# Reshaping a minibinder against a bacterial UspA domain

The binder covers a largely hydrophobic surface of a bacterial UspA domain-containing protein: an exposed β-strand edge near the C-terminus, the helices and loops flanking it, and part of the N-terminal tail. A strand of the 63-residue minibinder pairs with that edge, while its helix lies near the tail.

Target sequence: MFPCSEGGRTMYKKILFCTCLTEYCEHVFQFSLNMARENGARLWIYHGLGRLNMAQDETEEEIRKAEARVIDAYVDTMKGEGFDNYSINVSDGDVVSEIVKLARNADVDLIIMGTGTTVPMQAGEDVRVGPLGSVTMDTLLWSPCPVLVIPPALVPGLTRR

Starting binder: MAVLILRLKIGGKWGMPLYLFPPSMSKKKVKKIAERIIKNAEKDEKEGKVDLKKAKLLFIKLN

Predicted structure:
Amino acid sequence: MFPCSEGGRTMYKKILFCTCLTEYCEHVFQFSLNMARENGARLWIYHGLGRLNMAQDETEEEIRKAEARVIDAYVDTMKGEGFDNYSINVSDGDVVSEIVKLARNADVDLIIMGTGTTVPMQAGEDVRVGPLGSVTMDTLLWSPCPVLVIPPALVPGLTRR
Amino acid sequence: MAVLILRLKIGGKWGMPLYLFPPSMSKKKVKKIAERIIKNAEKDEKEGKVDLKKAKLLFIKLN
Repeated sequence: MFPCSEGGRTMYKKILFCTCLTEYCEHVFQFSLNMARENGARLWIYHGLGRLNMAQDETEEEIRKAEARVIDAYVDTMKGEGFDNYSINVSDGDVVSEIVKLARNADVDLIIMGTGTTVPMQAGEDVRVGPLGSVTMDTLLWSPCPVLVIPPALVPGLTRR
Repeated sequence: MAVLILRLKIGGKWGMPLYLFPPSMSKKKVKKIAERIIKNAEKDEKEGKVDLKKAKLLFIKLN
């Protein structure tokens, strides 16, 4: 077995996928998983609940319920494909702050997320840099690394009809 | 802010994912990373997964 050169063989070692737990984000997940596998990267999956206006024990219960939903949405798929190089993070609080904090603390080198809106794109035409949702735009402003945005036109069926 | 626009084929359909670079990142660093992304994508172009003839790196001011 020959030693593998670290330079130029993989672009990313630590990828953060921010999910909204929707059908759109299921396709963003598939893109993120494929990229993590192709790069031999660790995949962090983050879901933010936002600021919750409730008691601490109610907040902890909402976090546990959301963790279960994230696990149900993604972990069986990853295990079924033999991918175990992941971390799952769910939290309350300001979503942008939590994303940026996680990216800095884990030394993430790429954030992948959706547009935050479902804006149709015309097939075969030039891509317009259209409106991004506020979470996506604010994350970009404070991000320690590039943000890769997967538009709806790459998600089968969202822009049909 | 800077944007690298690539044409990428997924599931038989062409799309344009966007690499967005934070405004705090210098132009020199953005160009270096974008060049590396494009060079890394040359393998995918040979497999018909990327169309590098339409790749664009744009520098845009935020309002």

Every structure and binding effect described here is a computational prediction, not a measurement. Each round mutates the current lead, the best design so far, and is judged against it. Residues belong to the binder unless marked as the target's.

## 1. Tyr19Phe

Carrying Tyr19Phe, the binder is predicted to interact more weakly than the starting design. Tyr19, on the pairing strand, rests against target Leu148. Removing its hydroxyl seems mild beside a leucine, yet the variant has no reliable pose, so contacts cannot explain the loss. The starting design remains the lead.

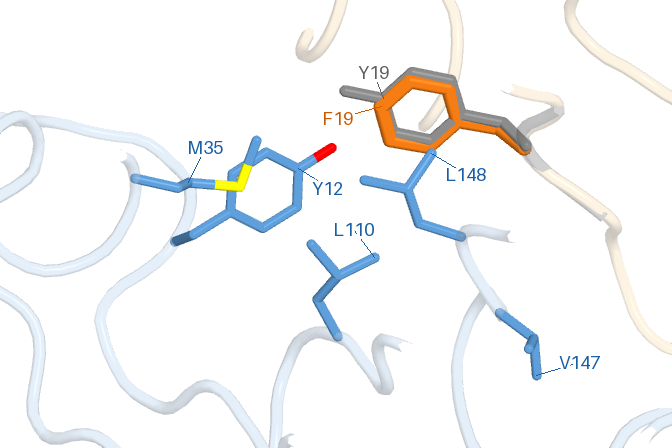
Tyr19Phe near target Tyr12, Leu110 and Leu148, with the old side chain in gray, the new one in orange and target residues in blue. These views use one predicted model apiece and draw its polar contacts as dashes; a bond that most other predictions lack is treated as absent in the text.

## 2. Gly11Asn

Gly11Asn is flagged for a possible affinity gain. The loop glycine has no lasting contact, whereas asparagine grazes target His27, Gln30 and Asn34. Elsewhere, Ile60 now meets target Val129. A small amide plausibly suits this polar stretch of helix, and the variant becomes the lead.

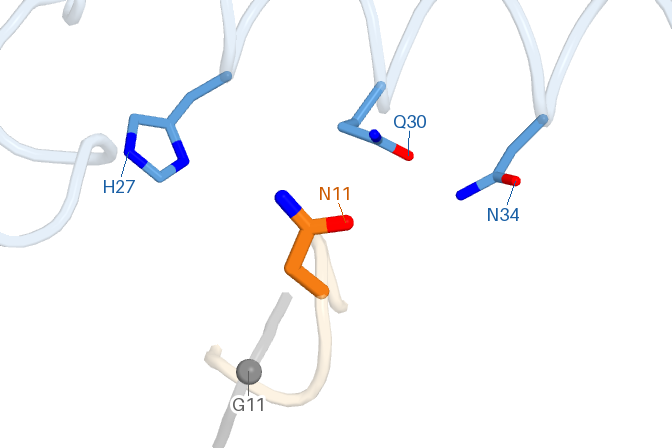
Gly11Asn beside target His27, Gln30 and Asn34.

## 3. Leu8Arg + Tyr19Phe

Taken together, Leu8Arg + Tyr19Phe appear to favor predicted binding. In the loop, Arg8 keeps leucine's contact with target Phe31, as its long aliphatic stem allows. Phe19 reaches target Leu110 as well as Leu148, and Asn11 gains a hydrogen bond to the backbone of target Phe31.

Tyr19Phe fares differently here than in round 1, so its effect may depend on Arg8 or Asn11, or Arg8 may supply the gain. Both mutations are carried forward.

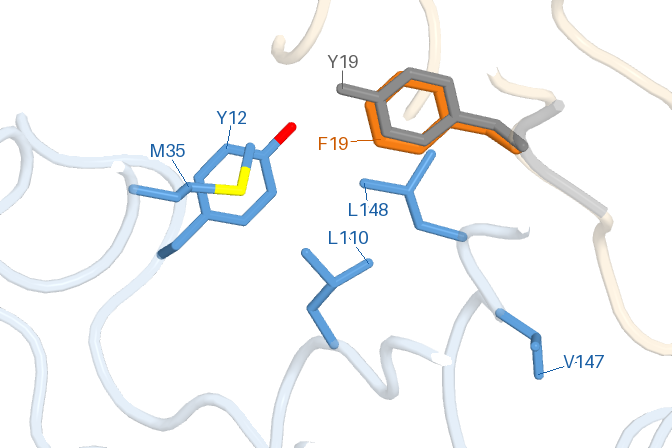
Tyr19Phe with target Tyr12, Leu110 and Leu148.

## 4. Met1Leu + Asp44Glu

With Met1Leu + Asp44Glu, the modelled interaction is far weaker than the current lead's, and no convincing pose emerges. Met1, on the first strand, normally lies against target Leu140, while helix residue Asp44 sits near the like charge of target Glu38. Branched leucine may fit less readily, or a longer acid may worsen the repulsion, but the two cannot be separated. Both are dropped.

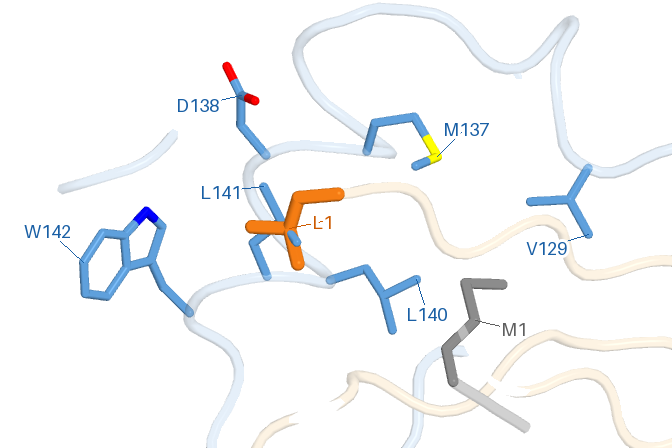
Met1Leu, laid onto the earlier design's pose, near target Leu140, Leu141 and Trp142.

## 5. Asn11Phe + Lys13Glu

Asn11Phe + Lys13Glu draw a flag for a possible large affinity loss. Asn11 hydrogen-bonds to the backbone of target His27 and Phe31. Phenylalanine trades this for packing against target His27, Gln30 and Pro156, and Ile10 loses target Ile150. Loop position 13 makes no stable contact with either side chain. The bulky ring may displace the loop, though the charge reversal could also matter. The lead is unchanged.

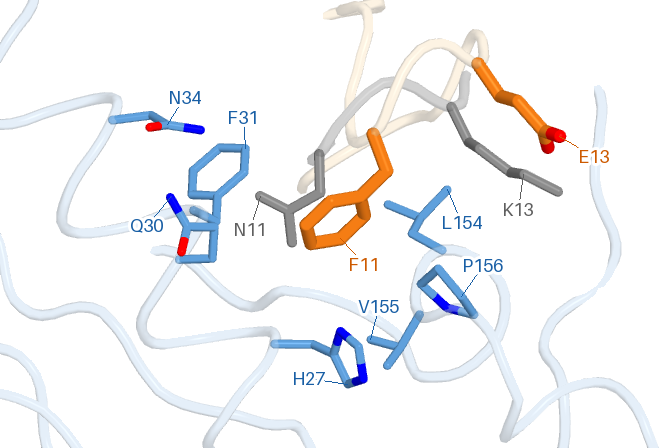
Asn11Phe + Lys13Glu with target His27, Gln30, Phe31 and Pro156.

## 6. Pro17Ile + Met25Tyr + Lys43Glu

As a set, Pro17Ile + Met25Tyr + Lys43Glu appear to favor binding in the model. Pro17 contacts only target Leu148, while isoleucine, a good strand former, extends to target Phe31 and Ile150. Loop residue 25, previously unengaged, now leans on target Pro146 and hydrogen-bonds to the backbone of target Pro144. Helix residue 43, also previously unengaged, brushes the oppositely charged target Arg9.

Any of these could help. All three enter the lead, even though Asn11 loses its backbone hydrogen bonds and Ile10 its contact with target Ile150.

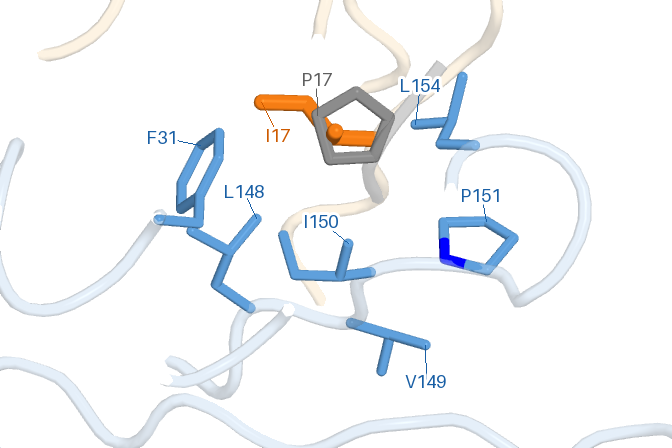
Pro17Ile among target Phe31, Leu148 and Ile150.

## 7. Ile10Thr + Phe19Trp + Pro22Tyr

Carrying Ile10Thr + Phe19Trp + Pro22Tyr, the binder is expected to bind far more weakly than the current lead, and its placement is uncertain. Threonine adds polarity where Ile10 meets target Phe31 and Leu154. Tryptophan enlarges the ring beside target Leu110 and Leu148. Tyrosine replaces a rigid loop proline against target Ser143 and Cys145. Each could be disruptive, and none is kept.

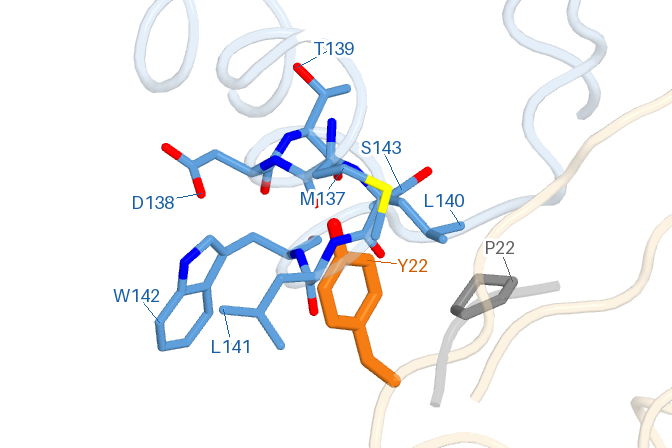
Pro22Tyr, laid onto the earlier design's pose, near target Leu140, Leu141 and Ser143.

## 8. Tyr25Phe + Glu43Asp

Tyr25Phe + Glu43Asp are flagged as possibly neutral for affinity. Phe25 gives up the hydrogen bond but lies along target Pro144, Cys145 and Pro146. Asp43 grazes target Arg9 just as glutamate does, and Pro22 picks up target Leu140. Added packing may offset the missing hydroxyl, which suggests that this hydrogen bond is dispensable. The lead keeps Tyr25 and Glu43.

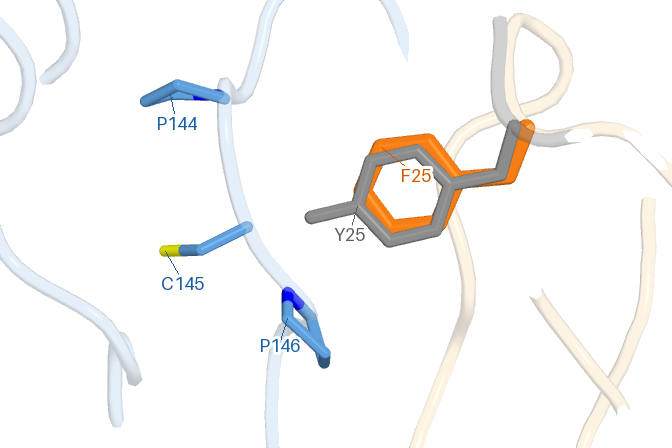
Tyr25Phe against target Pro144, Cys145 and Pro146.

## 9. Arg8Glu + Leu18Glu + Phe19Ile

In combination, Arg8Glu + Leu18Glu + Phe19Ile appear to strongly disfavor predicted binding, leaving no dependable pose. In the lead, Arg8 rests on target Phe31, Leu18 pairs its backbone with target Val149, and Phe19 covers target Leu110 and Leu148. Acids are probably costly on this nonpolar surface, and isoleucine lacks the ring's reach, but no single cause is isolated. All three are discarded.

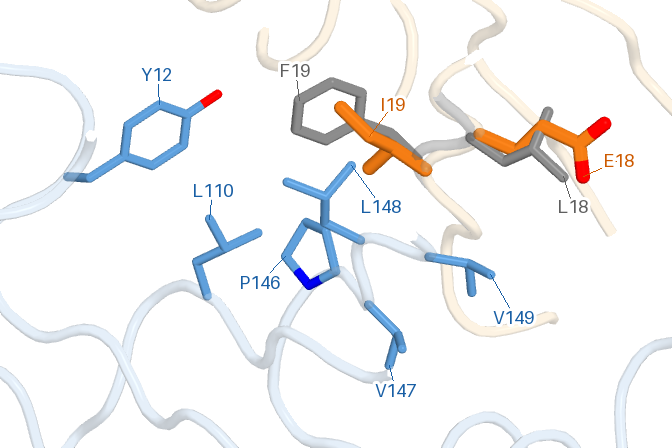
Leu18Glu + Phe19Ile, laid onto the earlier design's pose, with target Leu110, Leu148 and Val149.

## 10. Phe19Met + Leu20Trp

With Phe19Met + Leu20Trp, the computed interaction is weaker than the current lead's. Met19 keeps target Leu110 and Leu148 and adds Pro146. Trp20 preserves the backbone pairing with target Val147 and leucine's contacts with target Leu140 and Val149, while also packing against target Val129 and Val147.

However, the binder shifts. Met1, Ile5 and Leu18 find new partners, but Pro22 leaves target Ser143, Tyr25 loses its hydrogen bond, and Asn40 leaves target Met11. Those losses may outweigh the new packing. The lead stands.

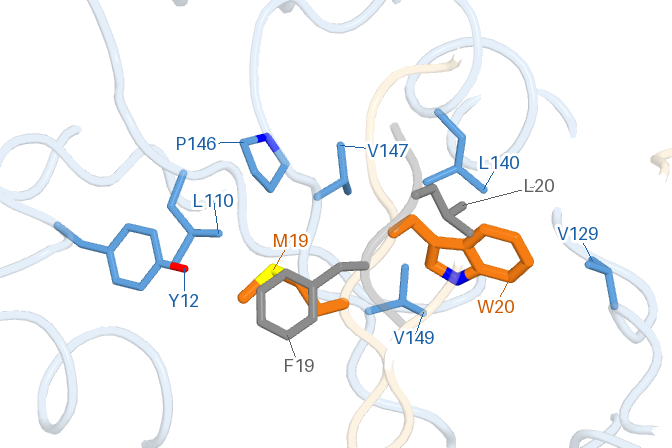
Phe19Met + Leu20Trp with target Leu110, Val129, Leu140 and Val149.

## 11. Pro22Lys

The flag on Pro22Lys is a possible large affinity loss. Pro22 sits just beyond the pairing strand, against target Ser143 and Cys145, and with lysine the binder has no trustworthy pose. Proline's compact, rigid ring probably shapes this loop, a reading that also fits the tyrosine variant in round 7. Pro22 stays.

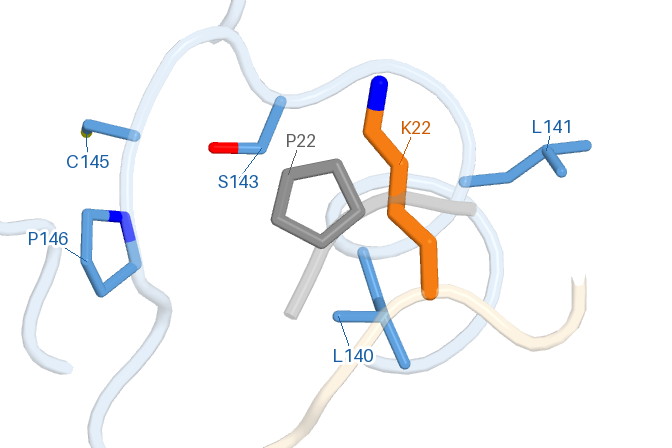
Pro22Lys near target Leu140, Ser143 and Cys145.

## 12. Met16Tyr + Phe19Tyr

Taken as a pair, Met16Tyr + Phe19Tyr appear to disfavor modelled binding. Strand residue 16 moves from light contact with target Pro151 and Leu154 onto target Val127. Tyr19 retains target Leu110 and Leu148, while Val3, Ile5 and Ile10 gain hydrophobic contacts. These changes do not explain the decline, and neither mutation is adopted.

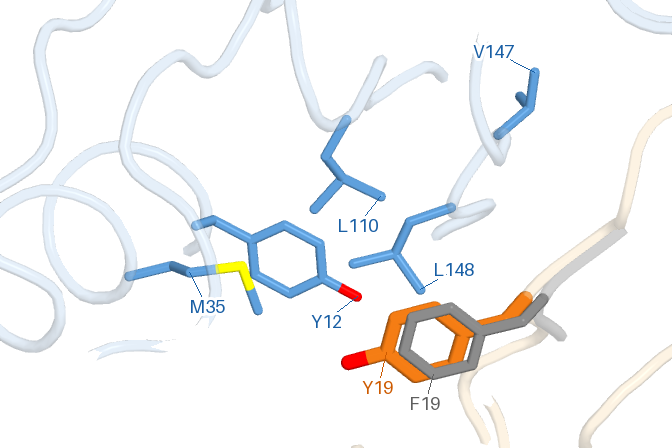
Phe19Tyr with target Tyr12, Leu110 and Leu148.

## 13. Phe21Lys

Carrying Phe21Lys, the binder is predicted to interact far more weakly than the current lead and has no well-defined pose. Phe21, on the pairing strand, lies against target Pro146. Aromatic faces stack well on proline rings, and a flexible, charged lysine presumably cannot substitute. Phe21 is retained.

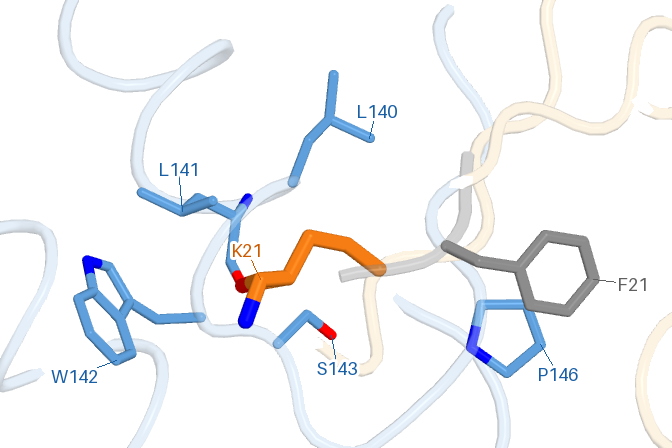
Phe21Lys near target Ser143 and Pro146.

## 14. Asn40Phe

Asn40Phe is flagged for a possible steep drop in affinity. From the helix, Asn40 contacts target Met11 and hydrogen-bonds to target Asn39. Phenylalanine only skims target Gly8 and Met11, and the salt bridge between Asp44 and target Arg9 disappears. A small polar residue seems to help organize the target's tail in a way the ring cannot. The lead keeps Asn40.

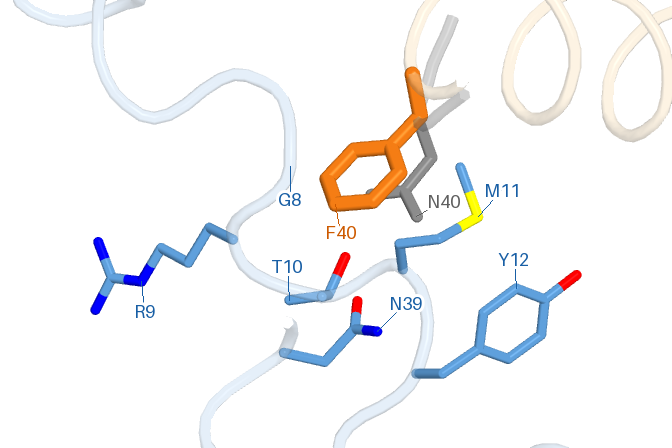
Asn40Phe beside target Arg9, Met11 and Asn39.

## 15. Phe19Met

Taken on its own, Phe19Met appears to strongly disfavor predicted binding. Methionine again keeps target Leu110 and Leu148 and adds Pro146, and again the binder moves. Leu62 gains target Leu141, but Arg8 leaves target Phe31, Tyr25 loses its hydrogen bond, and Asn40 leaves target Met11.

A rigid ring may seat the strand better than a flexible chain. The smaller decline in round 10 suggests that Leu20Trp partly compensates there. Phe19 stays.

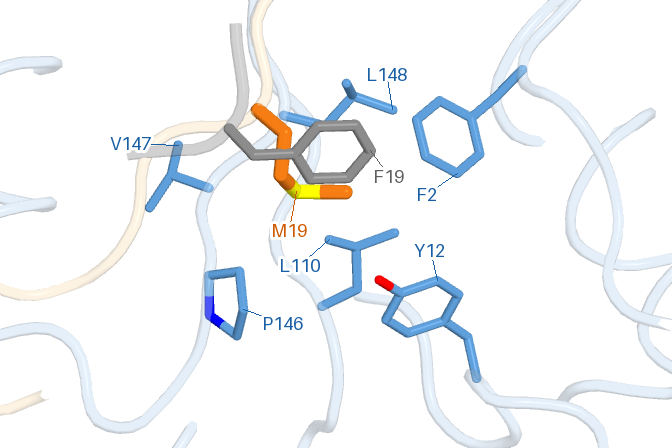
Phe19Met with target Leu110, Pro146 and Leu148.

## 16. Ile10Val

With Ile10Val, the binder is expected to bind more strongly than the current lead. Valine is one carbon smaller yet still contacts target Phe31 and Leu154. Asn11 regains a hydrogen bond to the backbone of target His27, and Leu18 gains target Pro151. The trimmed side chain may let the loop settle closer. This variant becomes the lead.

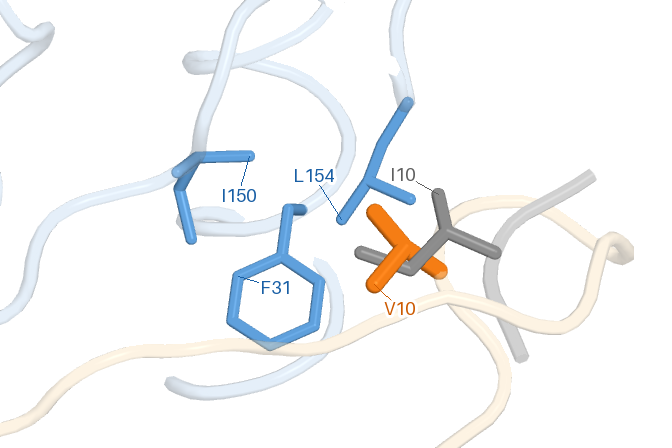
Ile10Val with target Phe31, Ile150 and Leu154.

## The final design

The best design overall comes from round 16 and carries Leu8Arg + Ile10Val + Gly11Asn + Pro17Ile + Tyr19Phe + Met25Tyr + Lys43Glu. Its interface is modelled with confidence, and its predicted binding is far better than the starting design's.

Final binder: MAVLILRRKVNGKWGMILFLFPPSYSKKKVKKIAERIIKNAEEDEKEGKVDLKKAKLLFIKLN

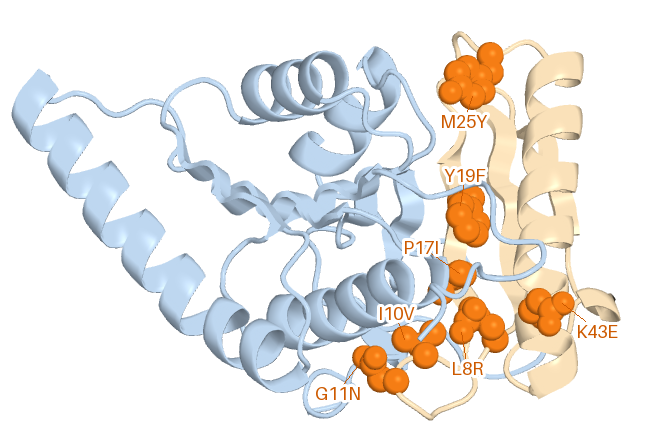
The final complex, with the target in pale blue, the binder in pale orange and side chains that differ from the start as orange spheres.

## What this target wants from a binder

The predictions favor a hydrophobic strand at positions 17 to 21, with Leu18 and Leu20 pairing to the backbone of target Val149 and Val147. They favor an aromatic ring at 19, over target Leu110 and Leu148, although the choice of phenylalanine over tyrosine depends on context. Phe21 against target Pro146 and a rigid Pro22 complete this core. Ile17 and an aromatic residue at 25 fit well, though neither is tested alone.

Around target Phe31, the models prefer a compact hydrophobe at 10 and a small amide at 11, and they accommodate arginine at 8. On the binder's helix, they favor Asn40 for hydrogen bonding, alongside the salt bridge from Asp44 to target Arg9.

The clearest changes to avoid are methionine at 19, lysine at 21 or 22, and phenylalanine at 40. Acids at 8 and 18 and a large ring at 11 are suspect, but appear only in combinations. Extra contacts offer no assurance of a predicted gain, especially when the binder shifts to make them.